# Nanobody designs against a YgiT-type zinc finger protein

The target, a bacterial YgiT-type zinc finger protein: MKHICPNCEKITNVQHIKTDEDITIKGKRINVPVEYYRCLECGGEFDDPKSNHDPLAIAYKEYRRSHATGPV

The starting nanobody, numbered sequentially along its chain: QVQLVESVGGLVQPGDSLRLSCAASGPHVNSYTLAWFRQVPGKEREFVSHIDYDGDTDYADSVEGRFTISRDSAKRTVYLQMNTLAPEDTAAYYCAAAWTIGDPLSLPEVYQSWGQGTLVTVSS

The two are predicted to dock like this:
């Protein structure tokens, strides 16, 4: 696919990558979906600034769901 | 996968300043905590400073007031400005990265990725 590569500073061919990665929240490993791009010209890896995909926010939300303190 | 590359260090005189940089590459690196550690041969890696994803910083007591950590999200780079260098600051300096919130960030085992290190020598 085509995407602006921030390292090349131009539109290049890029690969869309979808994987699962661990983020640690207060010592607990939280496995979350991660999406990004790899430029096929320079090999640079980057995320899409227009995406609402935020792995850190997903991990923190999952941490709070599974580690809530008290019934409220 | 996050990769870290430190700038070339240097040989300086006591009282001099030196600025180290570390280029971080990889997806989502701006949401990582970045840190500097240092190591004198024969000793354990020592915490120097960290900066989290929203810019909060902390320093080891031995460098507070003399060293400043900063990050540039557009360049995906963390910096260590080292002022008033002393021979005791002679060490290999390492950049480190962790994708984490709320962990004890002065502990090297929290960090998942490390640079190769760069030597800073302060002559006596």
């Amino acid at each position: 696919m085509k995407h602006i590569c921030p390292n090349c500073e131009k539109i290049t061919n890029v690969q869309h990558i979808k994987t699962d990665e661990d983020i640690t929240i207060k010592g607990k490993r939280i496995n979350v979906p991660v999406e990004y791009y790899r430029c096929l010209e320079c090999g640079g890896e980057f995320d899409d600034p227009k995406s609402n995909h935020d792995p850190l926010a997903i991990a923190y939300k999952e941490y709070r769901r599974s580690h809530a303190t008290g019934p409220v | 996968q996050v990769q870290l590359v430190e700038s070339v260090g240097g040989l300086v005189q006591p009282g001099d300043s030196l600025r180290l940089s570390c280029a971080a590459s990889g997806p989502h690196v701006n949401s990582y905590t970045l840190a500097w550690f240092r190591q004198v041969p024969g000793k354990e890696r020592e915490f120097v400073s960290h900066i989290d994803y929203d810019g909060d910083t902390d320093y080891a007591d031995s460098v507070e007031g003399r060293f400043t950590i900063s990050r540039d999200s557009a360049k995906r780079t963390v910096y260590l400005q080292m002022n008033t260098l002393a021979p005791e600051d002679t060490a290999a300096y390492y950049c480190a990265a962790a994708w984490t919130i709320g962990d004890p960030l002065s502990l090297p085992e929290v960090y998942q990725s490390w640079g190769q290190g760069t030597l800073v020598t302060v002559s006596s």

All structures and outcomes here are computed, and none has been checked by experiment.

## Design 1

What happens with leucine in place of the nanobody's Pro27 and asparagine in place of its Asp103?

The pair is expected to hurt badly compared with the starting design, which remains the parent, meaning the best design so far. In the parent, Pro27 in CDR1 rests against the target's Tyr36 and Glu45, while Asp103 in CDR3 hydrogen-bonds to the target backbone at Lys26 and Gly27. The variant has no reliable pose, so neither replacement can be singled out.

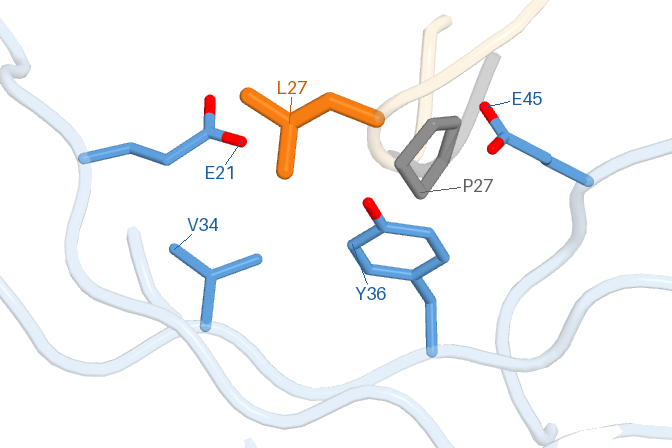
Leucine in place of Pro27, laid onto the parent's pose near the target's Tyr36 and Glu45, with the old side chain gray, the new one orange and target residues blue. Here and below, any dashes link polar atoms that lie close in one sampled model; the text follows the consensus of the predictions, so the two can differ.

## Design 2

How does the nanobody fare with alanine in place of Pro27 and serine in place of Asp56?

These replacements are expected to help, and this design becomes the parent. Ala27 keeps the contact with the target's Tyr36, adds Phe46 and forms a backbone-to-backbone hydrogen bond with Glu45. Unlike proline, alanine has a backbone NH to donate, which may suit this target strand. Position 56 in CDR2 makes no lasting contact either way, but its share of the gain is untested.

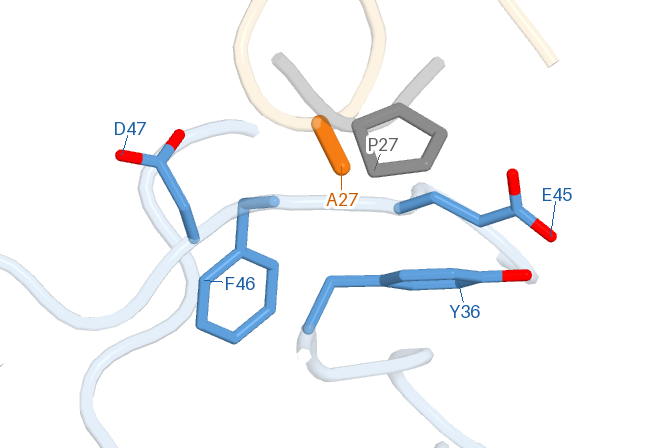
Alanine in place of Pro27, beside the target's Tyr36, Glu45 and Phe46.

## Design 3

What follows from tryptophan in place of Ala27 and asparagine in place of His28?

A large loss in binding is predicted, and the parent stays. The parent's His28 lies against the target's Asp47 and Pro55, hydrogen-bonds to the backbone of Glu35 and uses its own backbone to bond to Asp47. Tryptophan may crowd the site and asparagine may fall short of histidine's contacts, but without a dependable pose both ideas are guesses.

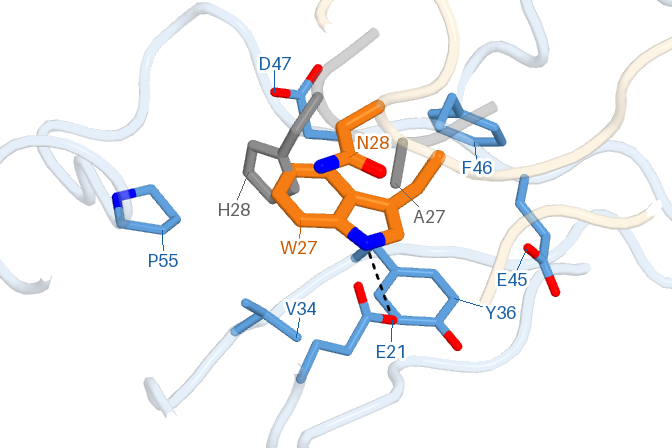
Tryptophan in place of Ala27 and asparagine in place of His28, near the target's Tyr36, Glu45, Asp47 and Pro55.

## Design 4

What does arginine in place of Tyr53 do in CDR2?

It is expected to help, giving a new parent. Tyrosine only leans on the target's Leu56. Arginine keeps that contact and adds a salt bridge to the target's Asp54. The likely advantage is a long side chain that can lie along a hydrophobic residue while its positive tip reaches an acid.

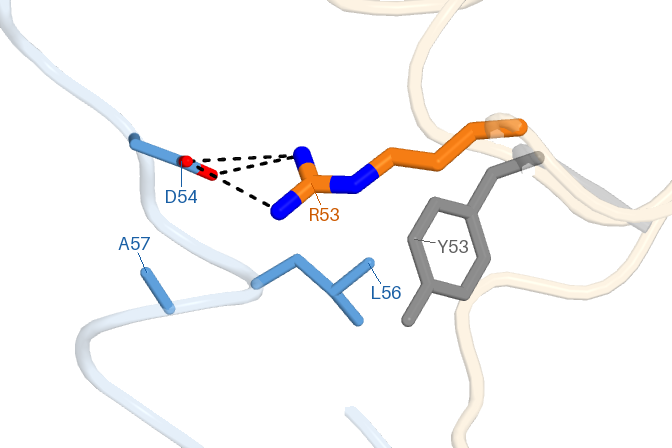
Arginine in place of Tyr53, with the target's Asp54, Leu56 and Ala57.

## Design 5

How does CDR3 respond to serine in place of Thr100 and asparagine in place of Gly102?

Together they are expected to hurt greatly, so the parent is kept. Thr100 sits against the target's Thr24 and hydrogen-bonds to its backbone, while Gly102 just grazes the target's Lys26. Serine retains the hydroxyl but loses a methyl group, and asparagine may restrict the loop's shape. The variant's placement is too uncertain to tell which matters.

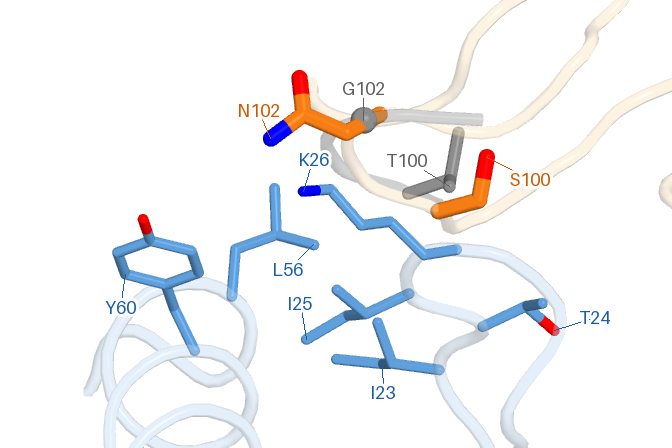
Serine in place of Thr100 and asparagine in place of Gly102, near the target's Thr24, Ile25 and Lys26.

## Design 6

What comes of proline in place of Ala27 and tryptophan in place of Arg53?

Predicted binding falls sharply, and the parent stands. No trustworthy pose emerges, but proline cannot donate a backbone hydrogen bond to the target's Glu45, and tryptophan cannot form a salt bridge with its Asp54. The starting design holds a pose with Pro27, so proline alone seems an unlikely explanation.

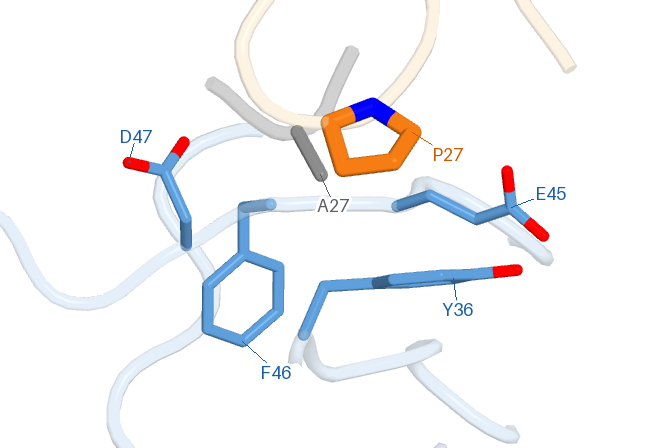
Proline in place of Ala27, beside the target's Tyr36, Glu45 and Phe46.

## Design 7

What is the effect of glutamine in place of Ser31 and leucine in place of Thr100?

This combination is expected to hurt severely and is dropped. In CDR1, Gln31 keeps serine's contact with the target's Leu56 and adds hydrogen bonds to Asp54 and the Leu56 backbone. Leu100 still touches the target's Thr24 but has no hydroxyl to bond to its backbone. The nanobody's Ile101 also loses the target's Ile25, and its Asp103 loses the Thr24 contact and the bond to Lys26. A loosened CDR3 may outweigh the new bonds, though neither replacement is tested alone.

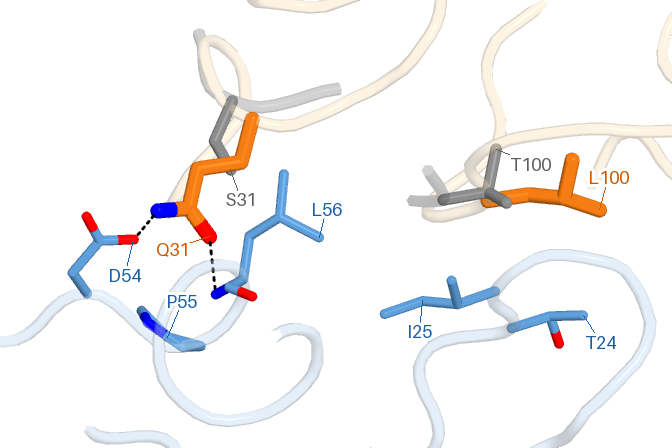
Glutamine in place of Ser31 and leucine in place of Thr100, with the target's Thr24, Asp54 and Leu56.

## Design 8

Where do glutamate in place of Asp103 and tyrosine in place of Ser106 lead?

The two are expected to help, and both pass into the new parent. Glu103 keeps the contact with the target's Thr24 and the hydrogen bond to the Gly27 backbone, but gives up Lys26. The nanobody's Trp99 loses its backbone bond with Thr24, and position 106 in CDR3 has no steady target contact before or after. The contacts do not explain the gain.

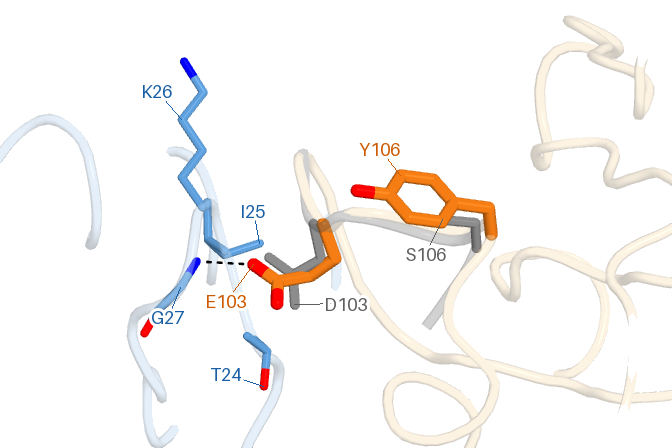
Glutamate in place of Asp103 and tyrosine in place of Ser106, with the target's Thr24, Lys26 and Gly27.

## Design 9

What about isoleucine in place of Val110?

It is expected to make little difference, so the parent keeps valine. Neither side chain at this CDR3 position holds a contact with the target, which probably leaves room for the extra carbon. The backbone bond between the nanobody's Ala27 and the target's Glu45, absent in the current parent, reappears without evident benefit.

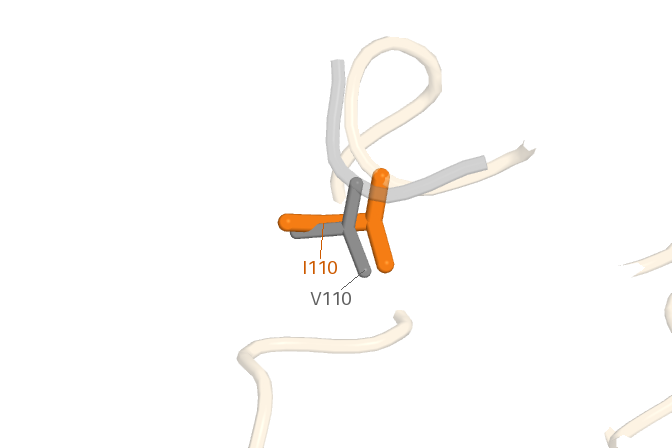
Isoleucine in place of Val110, with no target residue close enough to draw.

## Design 10

What does serine in place of Gly26 do in CDR1?

This replacement is expected to hurt a great deal and is not kept. Gly26 only brushes the target's Glu45 and Asp47, yet with serine the nanobody cannot be placed reliably. Glycine may allow a backbone bend, or a close approach, that a side chain prevents.

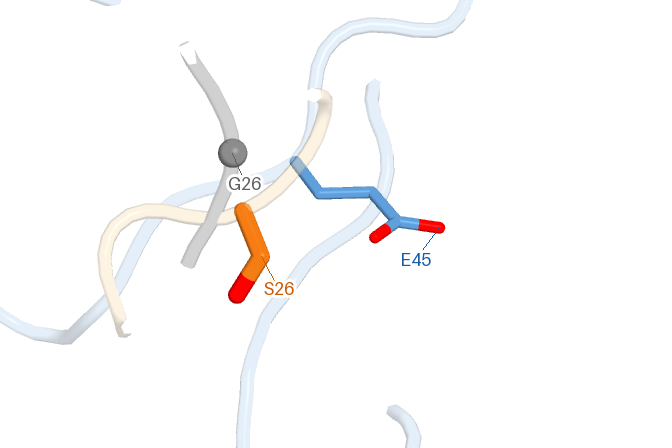
Serine in place of Gly26, near the target's Glu45.

## Design 11

How do phenylalanine in place of Gly26 and alanine in place of Gly102 fare?

Binding is predicted to suffer heavily, leaving the parent unchanged. The parent's Gly26 skims the target's Glu45 and Asp47, and its Gly102 skims Lys26, whereas the variant has no convincing pose. This fits the earlier result with serine at 26, although either replacement could be responsible.

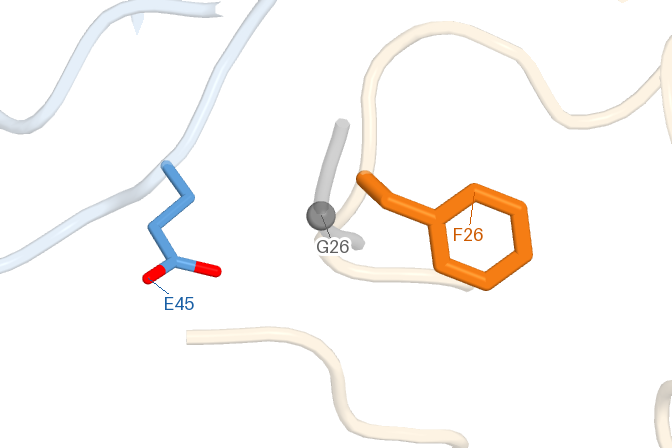
Phenylalanine in place of Gly26, laid onto the parent's pose near the target's Glu45.

## Design 12

What changes with lysine in place of His28?

Lysine is expected to hurt substantially, so histidine stays. Lys28 retains the contacts with the target's Asp47 and Pro55, including the backbone bond to Asp47. It adds a salt bridge to Asp47 and a hydrogen bond to the backbone of the target's His53, while the nanobody's Trp99 picks up the target's Glu21. However, the bond to the Glu35 backbone is gone. That bond, or the fit of histidine's flat ring, may be worth more than the added charge pair.

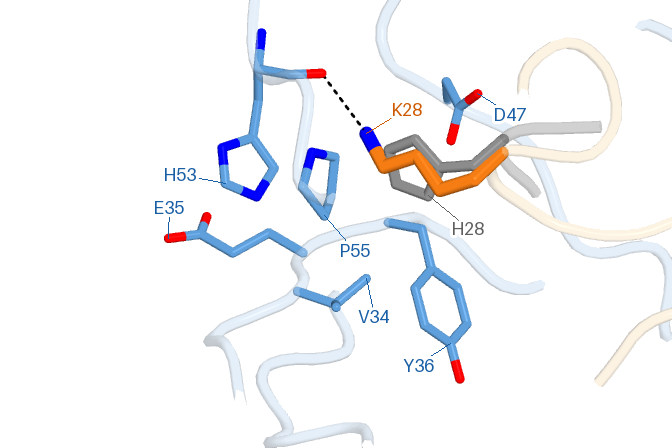
Lysine in place of His28, among the target's Glu35, Asp47, His53 and Pro55.

## Design 13

What results from valine in place of Trp99 and serine in place of Glu103?

The expected effect is a steep loss, and the parent is retained. Trp99 covers the target's Ile23, Val34 and Pro55, whereas valine reaches only Ile23 and Leu56. Ser103 hardly meets the target's Thr24 and loses the bond to Gly27. In CDR1, His28 gains the target's His53 but loses its backbone bond to Asp47, and Ser31 gains a bond to Asp54. Both smaller side chains plausibly weaken the hold of CDR3.

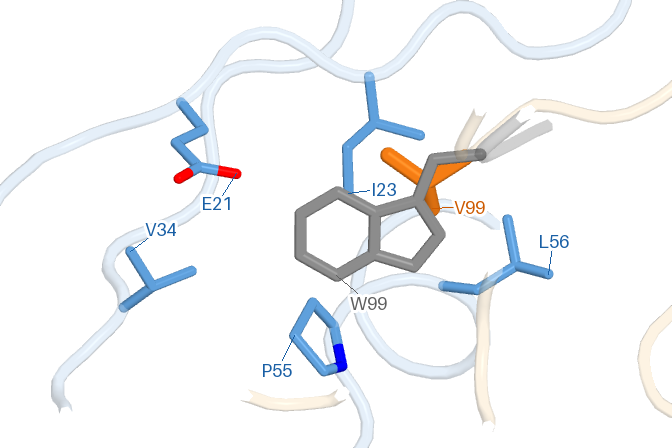
Valine in place of Trp99, near the target's Ile23, Val34, Pro55 and Leu56.

## Design 14

What do lysine in place of Trp99 and glycine in place of Ile101 bring?

They are expected to hurt markedly, and neither is carried forward. Lys99 trades tryptophan's hydrophobic contacts for a salt bridge with the target's Glu21. Gly101 keeps the backbone bonds with the target's Thr24 and Lys26 but loses isoleucine's contacts with Ile25, Leu56 and Tyr60. Arg53 also leaves the target's Leu56, while His28 and Glu103 gain the target's His53 and Lys26, respectively. These gains apparently cannot make up for so much lost hydrophobic packing.

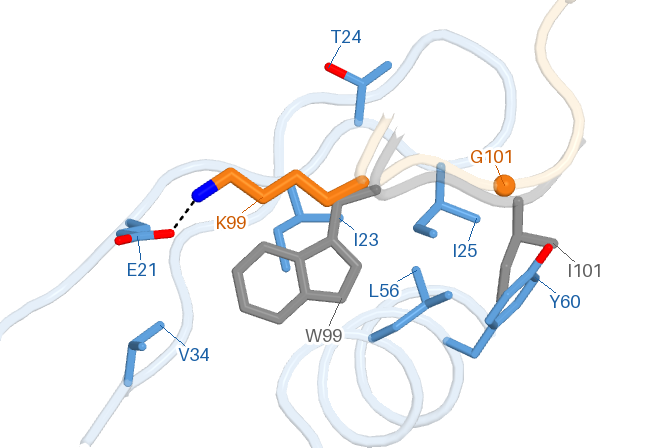
Lysine in place of Trp99 and glycine in place of Ile101, with the target's Glu21, Ile23, Ile25, Leu56 and Tyr60.

## Design 15

What does alanine in place of Gly102 do by itself?

It is expected to hurt considerably, so glycine remains. Alanine makes fuller contact with the target's Lys26, and the nanobody's Ala27 regains its backbone bond with Glu45, so the contacts do not account for the loss. Since asparagine at 102 also belongs to a much poorer design, the loop may need glycine's backbone freedom.

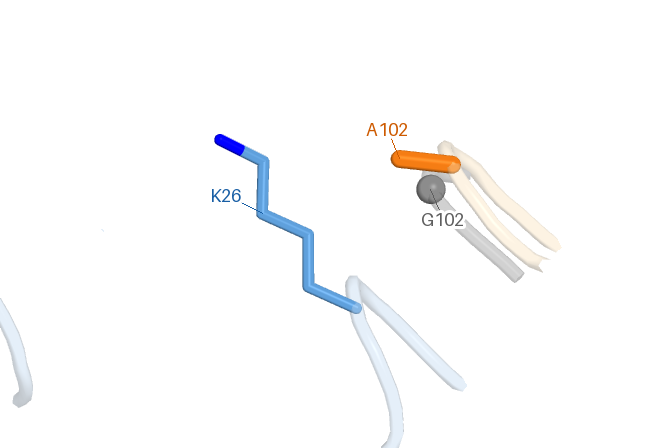
Alanine in place of Gly102, beside the target's Lys26.

## Design 16

How does proline in place of Ser31 affect the nanobody?

Predicted binding drops far below that of the parent, which stays. Ser31 nestles against the target's Leu56, but the proline variant has no credible pose. Proline's rigid ring and missing backbone NH may distort CDR1.

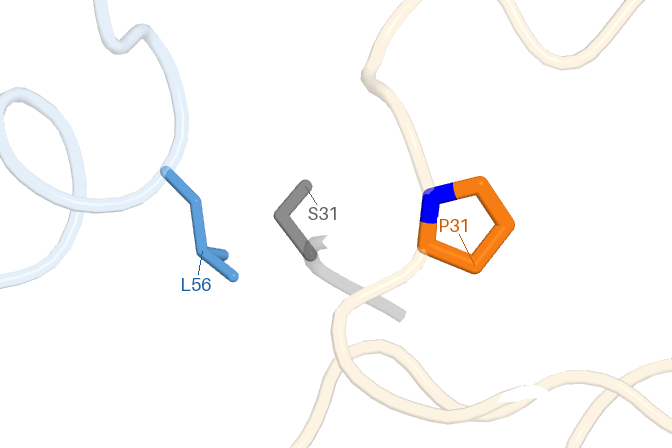
Proline in place of Ser31, near the target's Leu56.

## Design 17

What happens with phenylalanine in place of Thr100 and leucine in place of Ile101?

The pair is expected to hurt badly and is set aside. Phenylalanine lacks threonine's hydroxyl for bonding to the target's Thr24 backbone, and leucine branches differently from the isoleucine that fits against the target's Ile25, Leu56 and Tyr60. With the pose unresolved, the cause remains open.

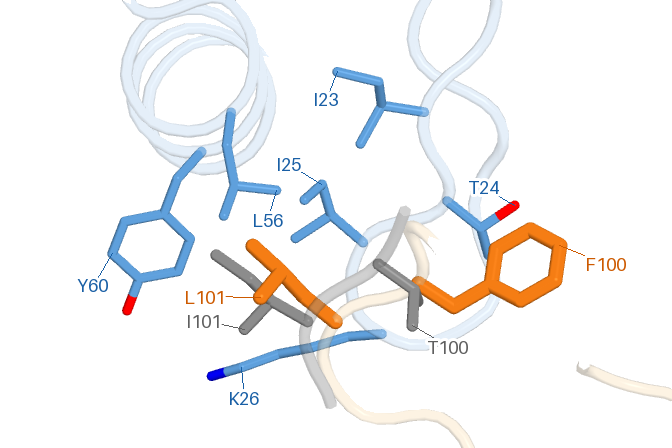
Phenylalanine in place of Thr100 and leucine in place of Ile101, laid onto the parent's pose near the target's Thr24, Ile25, Leu56 and Tyr60.

## The best design

Design 8 is the best overall, with a confidently modelled interface and much better predicted binding than the start. It carries Ala27, Arg53, Ser56, Glu103 and Tyr106.

Its sequence: QVQLVESVGGLVQPGDSLRLSCAASGAHVNSYTLAWFRQVPGKEREFVSHIDRDGSTDYADSVEGRFTISRDSAKRTVYLQMNTLAPEDTAAYYCAAAWTIGEPLYLPEVYQSWGQGTLVTVSS

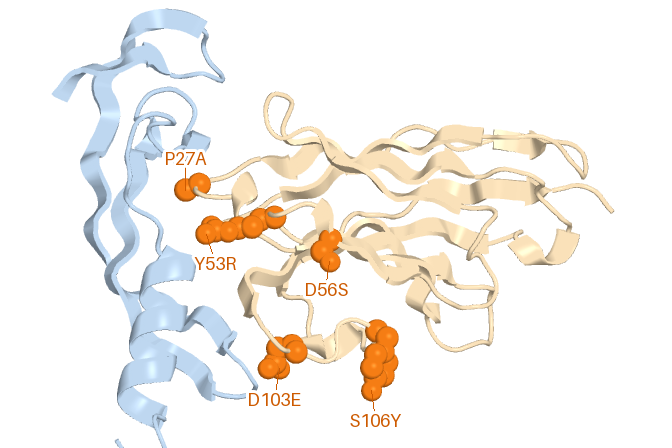
The final complex, with the target pale blue, the nanobody pale orange and side chains that differ from the start as orange spheres.

## What this target wants

The predictions favor a CDR3 that combines hydrophobic packing with bonds to the target's backbone. Large, nonpolar Trp99 covers the target's Ile23, Val34 and Pro55, and Ile101 meets Ile25, Leu56 and Tyr60. Thr100, the Ile101 backbone and the acidic Glu103 bond to the target's main chain between Thr24 and Gly27. Support for these side chains comes from paired replacements, so their individual worth is less certain.

In the other loops, the predictions favor a small alanine at 27 against the target's Tyr36 and Phe46, histidine at 28 between Glu35, Asp47 and Pro55, and serine at 31 beside Leu56. At 53 they favor arginine, which reaches both Leu56 and Asp54 of the target.

They argue against replacing the nanobody's Gly26 or Gly102, putting proline at 31, or shrinking the hydrophobic side chains at 99 and 101. A new salt bridge looks useful when it preserves existing contacts, as with Arg53, and costly when it displaces them, as with Lys28.